# A nanobody against a GYF domain-containing protein

The starting design is a 122-residue nanobody that sits against a helical face, and its neighbouring loops, on a GYF domain-containing protein from an unclassified Caudoviricetes virus.

Target: MKIALDYDGTYTQDPEIWDLFLYNFWQRGHDVRVVTHRHAELDKIEDLPLGTQIIYTDGVAKKWYCEHREPFWVPDIWIDDKPKGILENGPLDMETIQKWRDNGYK

Starting nanobody: QVQLVESGGGLVQAGASLRLSCAASGSLVNNRSSIYGWYRQAPGKQRELVAAIFVRSDSTNYADSVKGRFTISRDRAKNMVYLQMNSLKPEDTAVYYCNFLLPMPGNPIDSWGQGTQVTVSS

Numbering runs sequentially along each chain, without an antibody scheme. The binder's CDR2 meets the target's acidic Glu16, Asp19 and Asp47, with CDR1 alongside, while CDR3 lies across the target's Tyr23, Trp26 and Leu50.

However plausible, all structures and binding effects here are computed, not measured. Each round mutates the reference, meaning the best binder so far.

## CDR2 and CDR3 on the helical face

Does aspartate 58 to glycine make the association less stable? No, predicted stability is about the same. Neither residue holds a steady target contact from this CDR2 position. The binder's Pro103 gains packing on the target's Leu22, Trp26 and Pro49, but the reference stays.

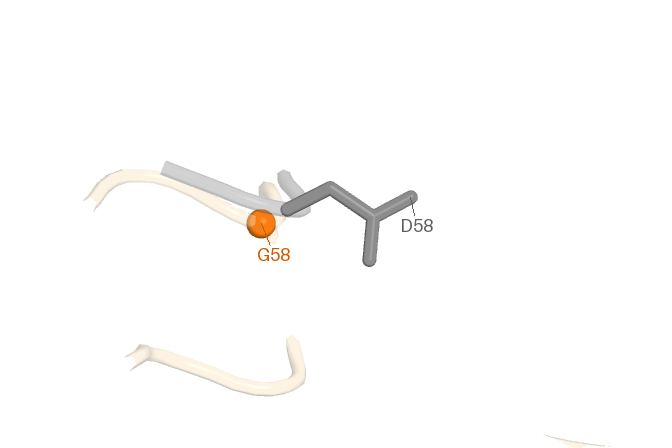
Aspartate 58 to glycine, with no target residue near enough to draw; close-ups show old side chains gray, new ones orange and target residues blue. Throughout, dashed lines are the polar contacts of just the one model drawn; only those that persist from model to model count as bonds in the text.

If only improvements count, does proline 105 to arginine qualify? It does: predicted binding rises, making this the reference. In CDR3, arginine keeps proline's packing on the target's Trp26 and Gly51. It adds a salt bridge to Asp31 and hydrogen bonds to Gln53 and the backbones of Val32 and Leu50. These gains apparently outweigh packing lost by the binder's Ser33 and Pro108.

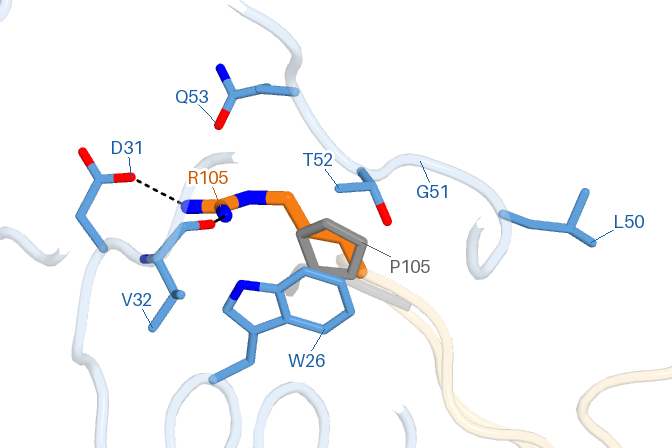
Proline 105 to arginine, with target Trp26, Asp31, Leu50 and Gln53.

Does proline 103 to glycine improve or spoil binding? It is predicted to spoil it badly, with no reliable pose. This CDR3 proline rests on the target's Asp19 and Tyr23, and glycine probably gives up that packing while loosening the loop.

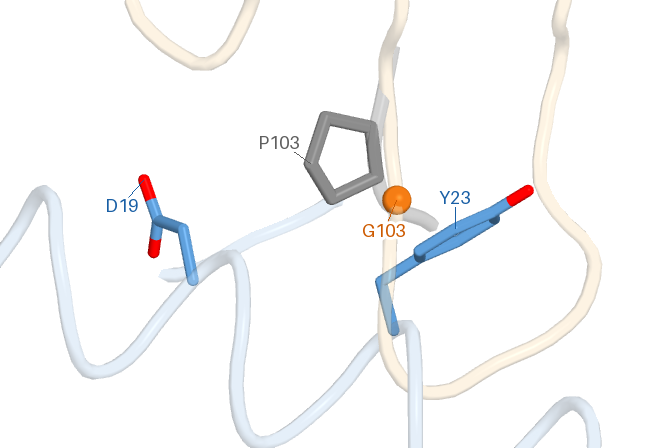
Proline 103 to glycine, overlaid on the earlier pose, with target Asp19 and Tyr23.

## CDR2 and the acidic patch

Does arginine 56 to tyrosine destabilize the association? Yes, severely in the prediction, which finds no convincing placement. Arg56 forms salt bridges with the target's Asp19 and Asp47, hydrogen-bonds to Tyr11 and packs on Pro15 and Glu16. A neutral ring presumably cannot replace its charge.

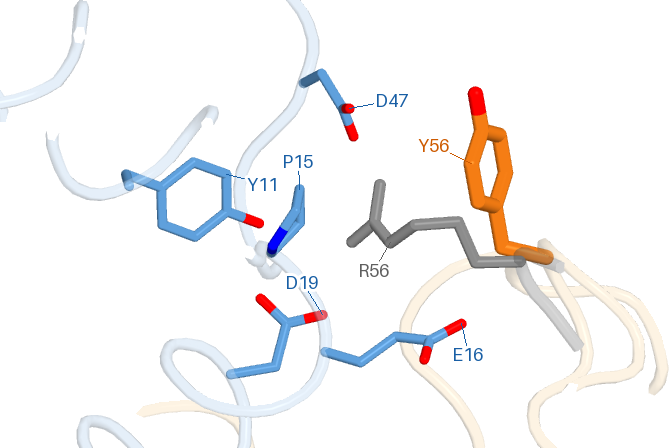
Arginine 56 to tyrosine, overlaid on the earlier pose, with target Tyr11, Asp19 and Asp47.

Does serine 57 to leucine earn a place? No, predicted binding falls steeply and the pose becomes uncertain. Ser57 hydrogen-bonds to the target's Glu16 through both side chain and backbone. Leucine likely puts a greasy group where the carboxylate favors a polar partner.

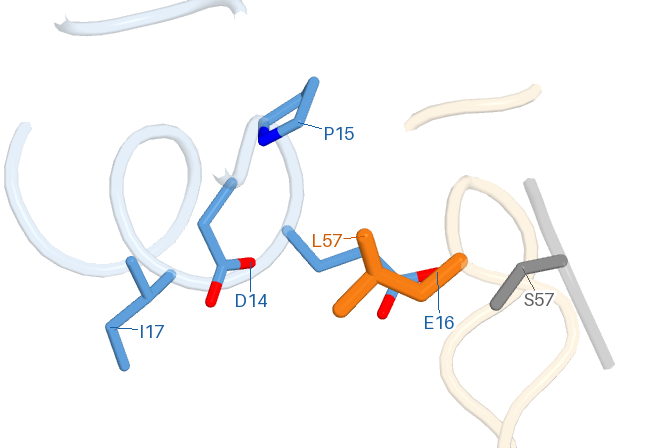
Serine 57 to leucine, overlaid on the earlier pose, with target Asp14 and Glu16.

Do tyrosine 36 to phenylalanine and serine 57 to arginine together help or hurt? They improve predicted binding, and both enter the reference. Position 36, in CDR1, has no steady target contact before or after, and Arg57 only grazes the target's Glu16, so the contacts do not explain the gain. Positive charge may suit this acidic patch, but neither mutation can be credited alone.

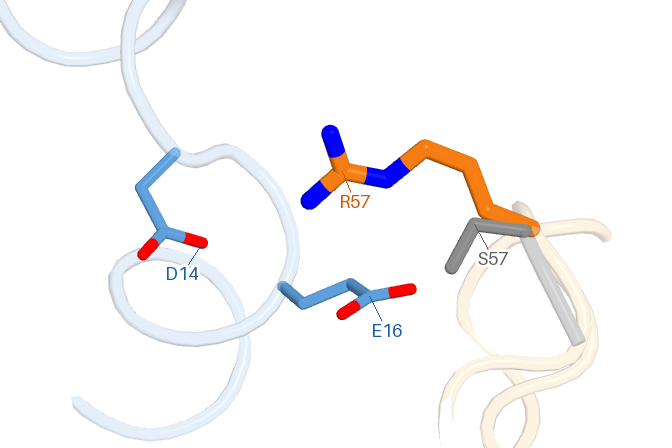
Serine 57 to arginine, with target Asp14 and Glu16.

Does phenylalanine 54 to arginine weaken the association? Yes, the modelled loss is large, and no dependable pose remains. Phe54 lies against the target's Glu16 and Leu20. Despite the nearby acids, this spot seems to need a broad nonpolar surface.

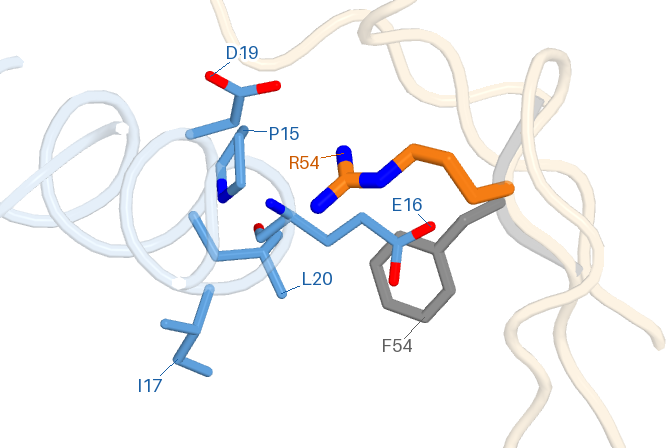
Phenylalanine 54 to arginine, overlaid on the earlier pose, with target Glu16, Asp19 and Leu20.

Is arginine 57 to histidine, paired with methionine 104 to phenylalanine, worth keeping? No, predicted binding drops sharply, without a settled pose. Histidine largely removes the charge beside the target's Glu16, while phenylalanine replaces a flexible CDR3 side chain on the target's Leu50 with a rigid ring. Either or both could be responsible.

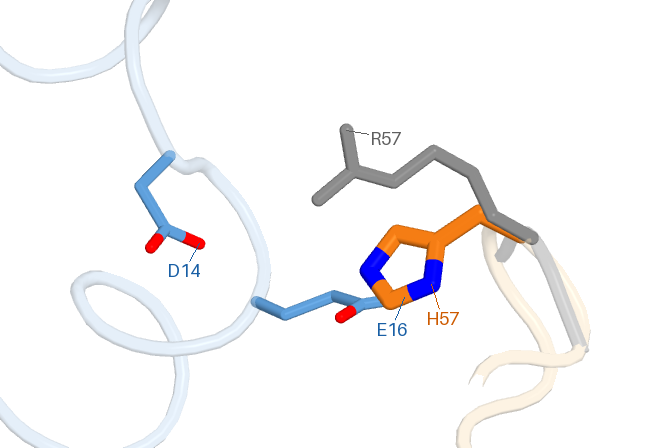
Arginine 57 to histidine, overlaid on the earlier pose, with target Asp14 and Glu16.

## Across the three binding loops

Does arginine 32 to lysine improve or spoil binding? It seems to do neither in the prediction, so Arg32 stays. This CDR1 arginine forms a salt bridge with the target's Asp47, which lysine only brushes. That bridge appears dispensable, perhaps because the binder's Arg56 also engages Asp47.

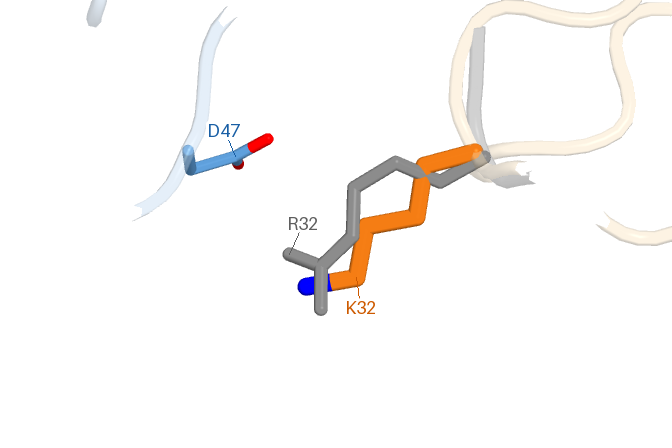
Arginine 32 to lysine, with target Asp47.

Does phenylalanine 54 to valine make the complex less stable? Yes, it is predicted to be far less stable, with no trustworthy placement. Valine is nonpolar but probably too short to cover the target's Glu16 and Leu20. Taken with the arginine result, this suggests both size and chemistry matter.

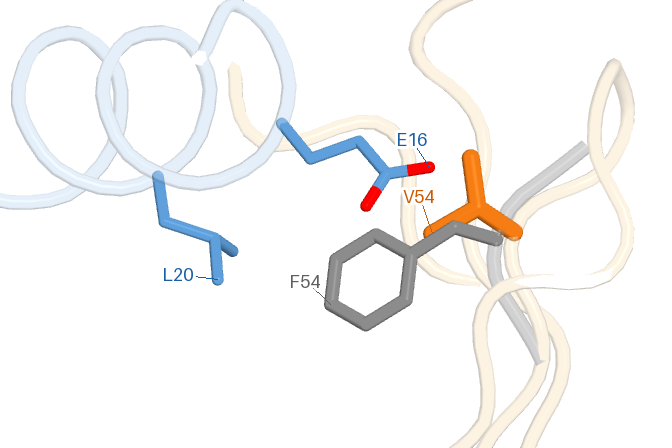
Phenylalanine 54 to valine, overlaid on the earlier pose, with target Glu16 and Leu20.

Do arginine 56 to isoleucine and arginine 105 to tryptophan make the cut? They do not: predicted binding falls heavily and the pose is unresolved. Isoleucine cannot bridge the target's Asp19 and Asp47, and tryptophan changes the shape and charge beside its Trp26. Losing Arg56 could be enough, as the tyrosine round suggests, so tryptophan's own effect is unknown.

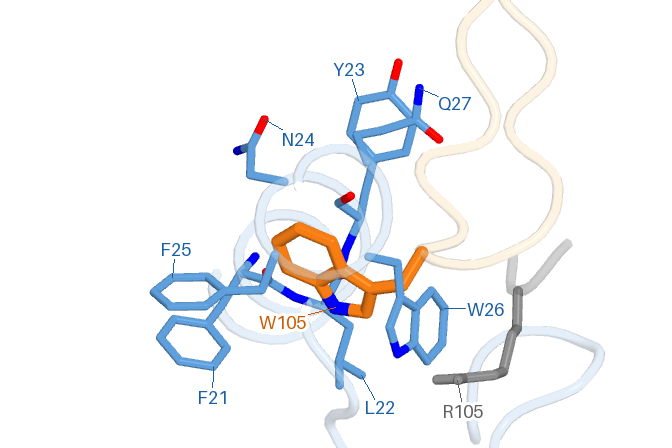
Arginine 105 to tryptophan, overlaid on the earlier pose, with target Tyr23, Trp26 and Gln27.

Does proline 103 to leucine help or harm binding? It is predicted to help, and becomes the reference. Leucine keeps the packing on the target's Asp19 and Tyr23 and also reaches Leu20, plausibly covering the helix better. The binder's Ser33 regains target Pro49, and the Gly106 backbone hydrogen-bonds to target Gln27. Meanwhile Ile35 loses its packing on Leu20, and Arg105 its bond to Val32.

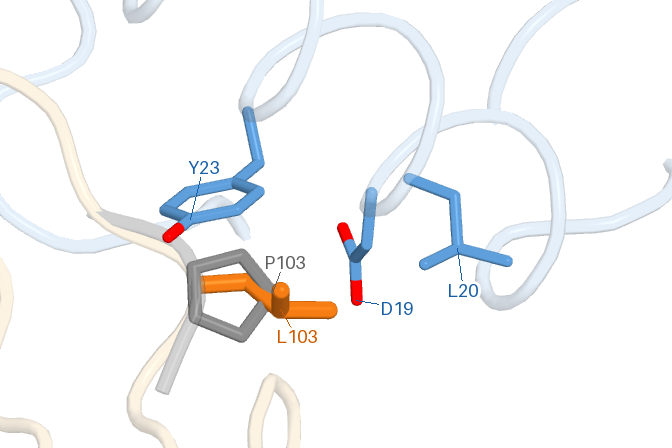
Proline 103 to leucine, with target Asp19, Leu20 and Tyr23.

Does arginine 105 to leucine lower stability? No, computed stability is much the same, and arginine stays. Leucine loses the target's Gln53 but retains packing on Trp26 and Gly51 and the backbone bond to Leu50. Those shared contacts, more than charge, appear to be what counts.

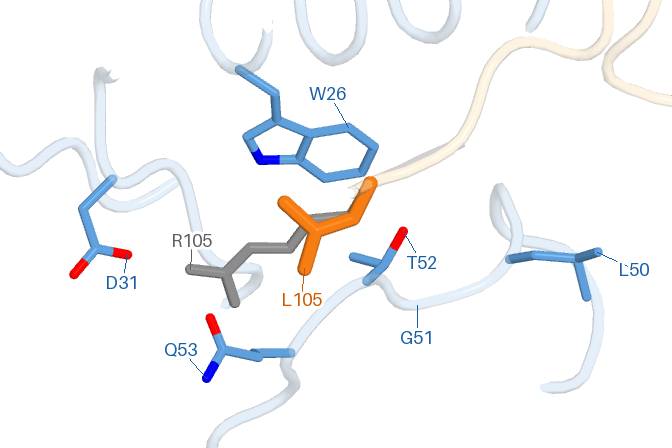
Arginine 105 to leucine, with target Trp26, Leu50, Gly51 and Gln53.

Does isoleucine 35 to leucine count as an improvement? No, predicted binding is flat. In CDR1, Ile35 now only skims the target's Leu20, and leucine makes no steady contact. A salt bridge that the binder's Arg57 makes with target Glu16 in the reference also disappears, at little apparent cost.

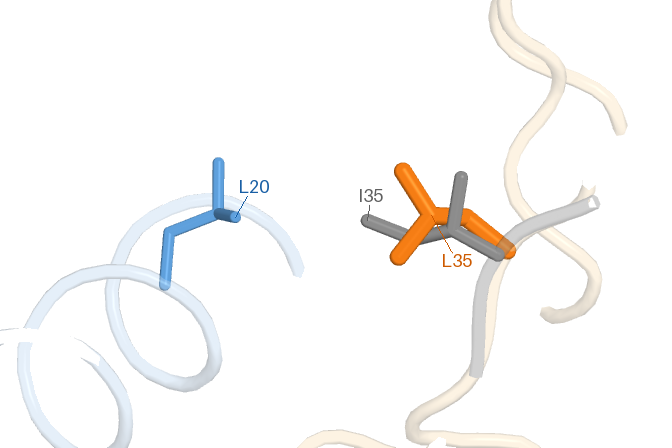
Isoleucine 35 to leucine, with target Leu20.

Does arginine 56 to asparagine strengthen or weaken binding? It weakens predicted binding greatly. Asparagine still packs on the target's Glu16 but loses Tyr11, Pro15 and both salt bridges. Polarity alone seems insufficient without arginine's reach and charge.

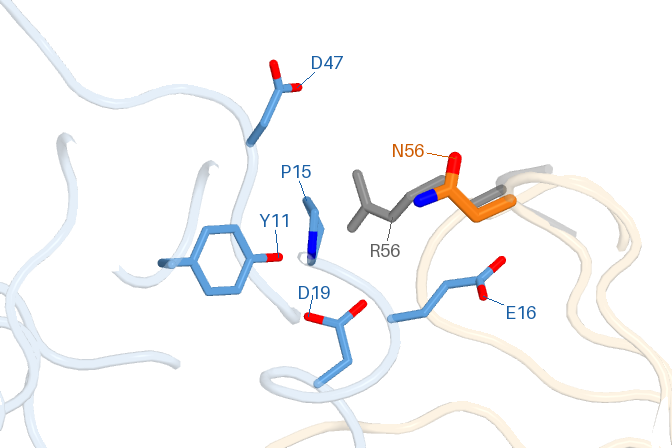
Arginine 56 to asparagine, with target Tyr11, Glu16, Asp19 and Asp47.

## CDR3 along Tyr23 and Trp26

Does leucine 103 to threonine destabilize the complex? Yes, drastically in the model, leaving no credible pose. Smaller and more polar, threonine probably cannot match leucine's cover of the target's Asp19, Leu20 and Tyr23. Like glycine, it offers less nonpolar surface than proline or leucine.

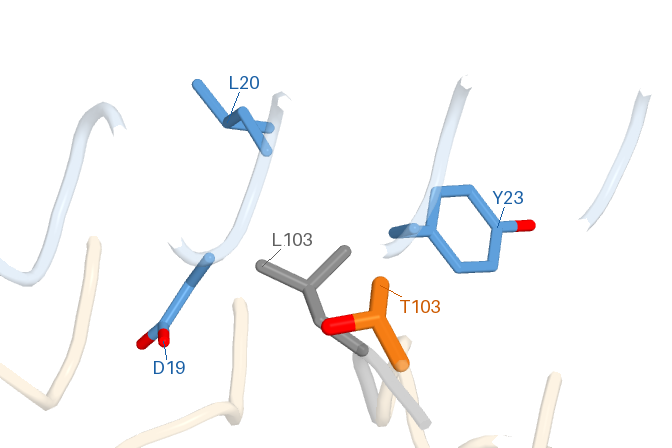
Leucine 103 to threonine, overlaid on the earlier pose, with target Asp19, Leu20 and Tyr23.

Does arginine 105 to glycine qualify as a gain? No, predicted binding goes down. The backbone bond to the target's Leu50 survives, but contacts with Trp26, Gly51 and Gln53 vanish, as does the bond from the binder's Gly106 to Gln27. Since leucine is tolerated, lost packing and added flexibility are likelier causes than lost charge.

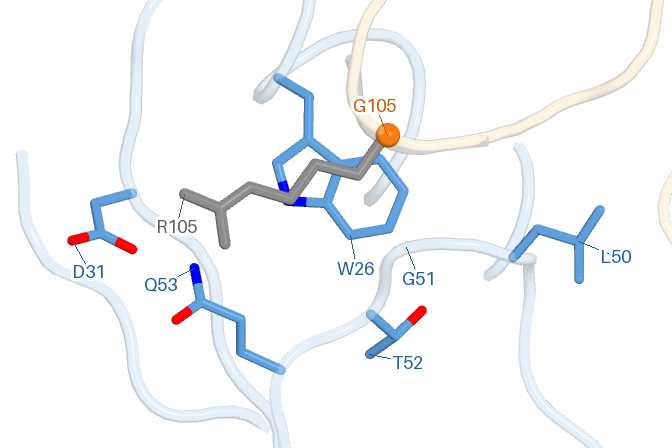
Arginine 105 to glycine, with target Trp26, Leu50, Gly51 and Gln53.

Does proline 108 to glycine improve or spoil binding? The prediction shows neither, so proline stays. Its packing on the target's Tyr23 is lost, perhaps cheaply because the binder's Leu101 and Leu103 also cover that ring.

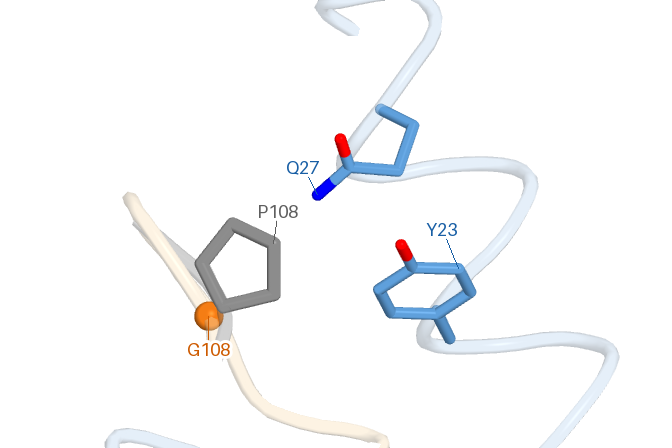
Proline 108 to glycine, with target Tyr23 and Gln27.

Do leucine 101 to proline and arginine 105 to phenylalanine make the association less stable? Yes, the predicted loss is large and the placement unreliable. Proline could distort CDR3 where Leu101 meets the target's Tyr23, and phenylalanine may fit poorly beside its Trp26. Their effects cannot be separated.

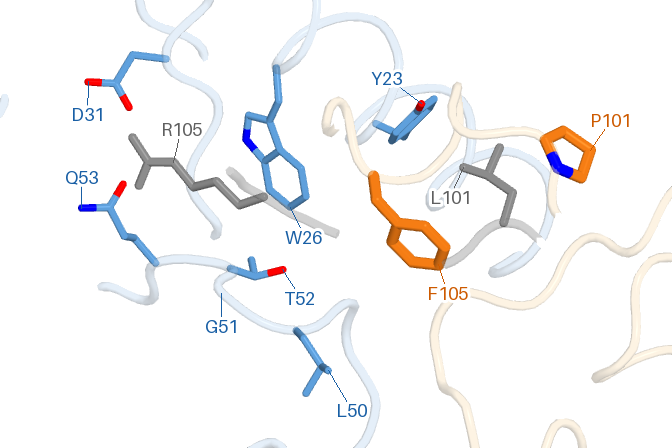
Leucine 101 to proline and arginine 105 to phenylalanine, overlaid on the earlier pose, with target Tyr23, Trp26 and Leu50.

## The interface as a whole

The best design carries tyrosine 36 to phenylalanine, serine 57 to arginine, proline 103 to leucine and proline 105 to arginine. It is predicted to bind far better than the start, with a confidently modelled interface.

Final nanobody: QVQLVESGGGLVQAGASLRLSCAASGSLVNNRSSIFGWYRQAPGKQRELVAAIFVRRDSTNYADSVKGRFTISRDRAKNMVYLQMNSLKPEDTAVYYCNFLLLMRGNPIDSWGQGTQVTVSS

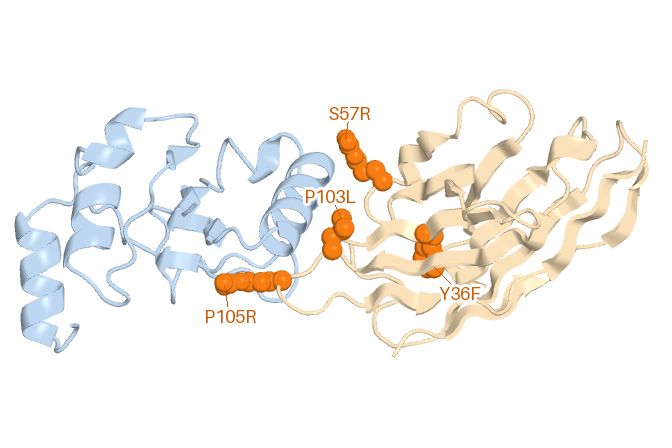
The final complex, with the target pale blue, the binder pale orange and side chains that differ from the start as orange spheres.

The predictions favor positive charge at the target's acidic patch and nonpolar packing along its helix. In the binder's CDR2, they favor Arg56 bridging Asp19 and Asp47, and Phe54's ring against Glu16 and Leu20. Position 57 suits serine or arginine; in the final model, Arg57 forms salt bridges with Asp14 and Glu16, though its benefit is never isolated. In CDR3, they favor leucine at 103 over the target's Leu20 and Tyr23, and a substantial side chain at 105, arginine or leucine, against Trp26 and Gly51.

Binder positions 32, 35, 58 and 108 tolerate the changes tried. The predictions argue against neutral replacements at 56, valine or arginine at 54, leucine at 57, glycine or threonine at 103, and glycine at 105.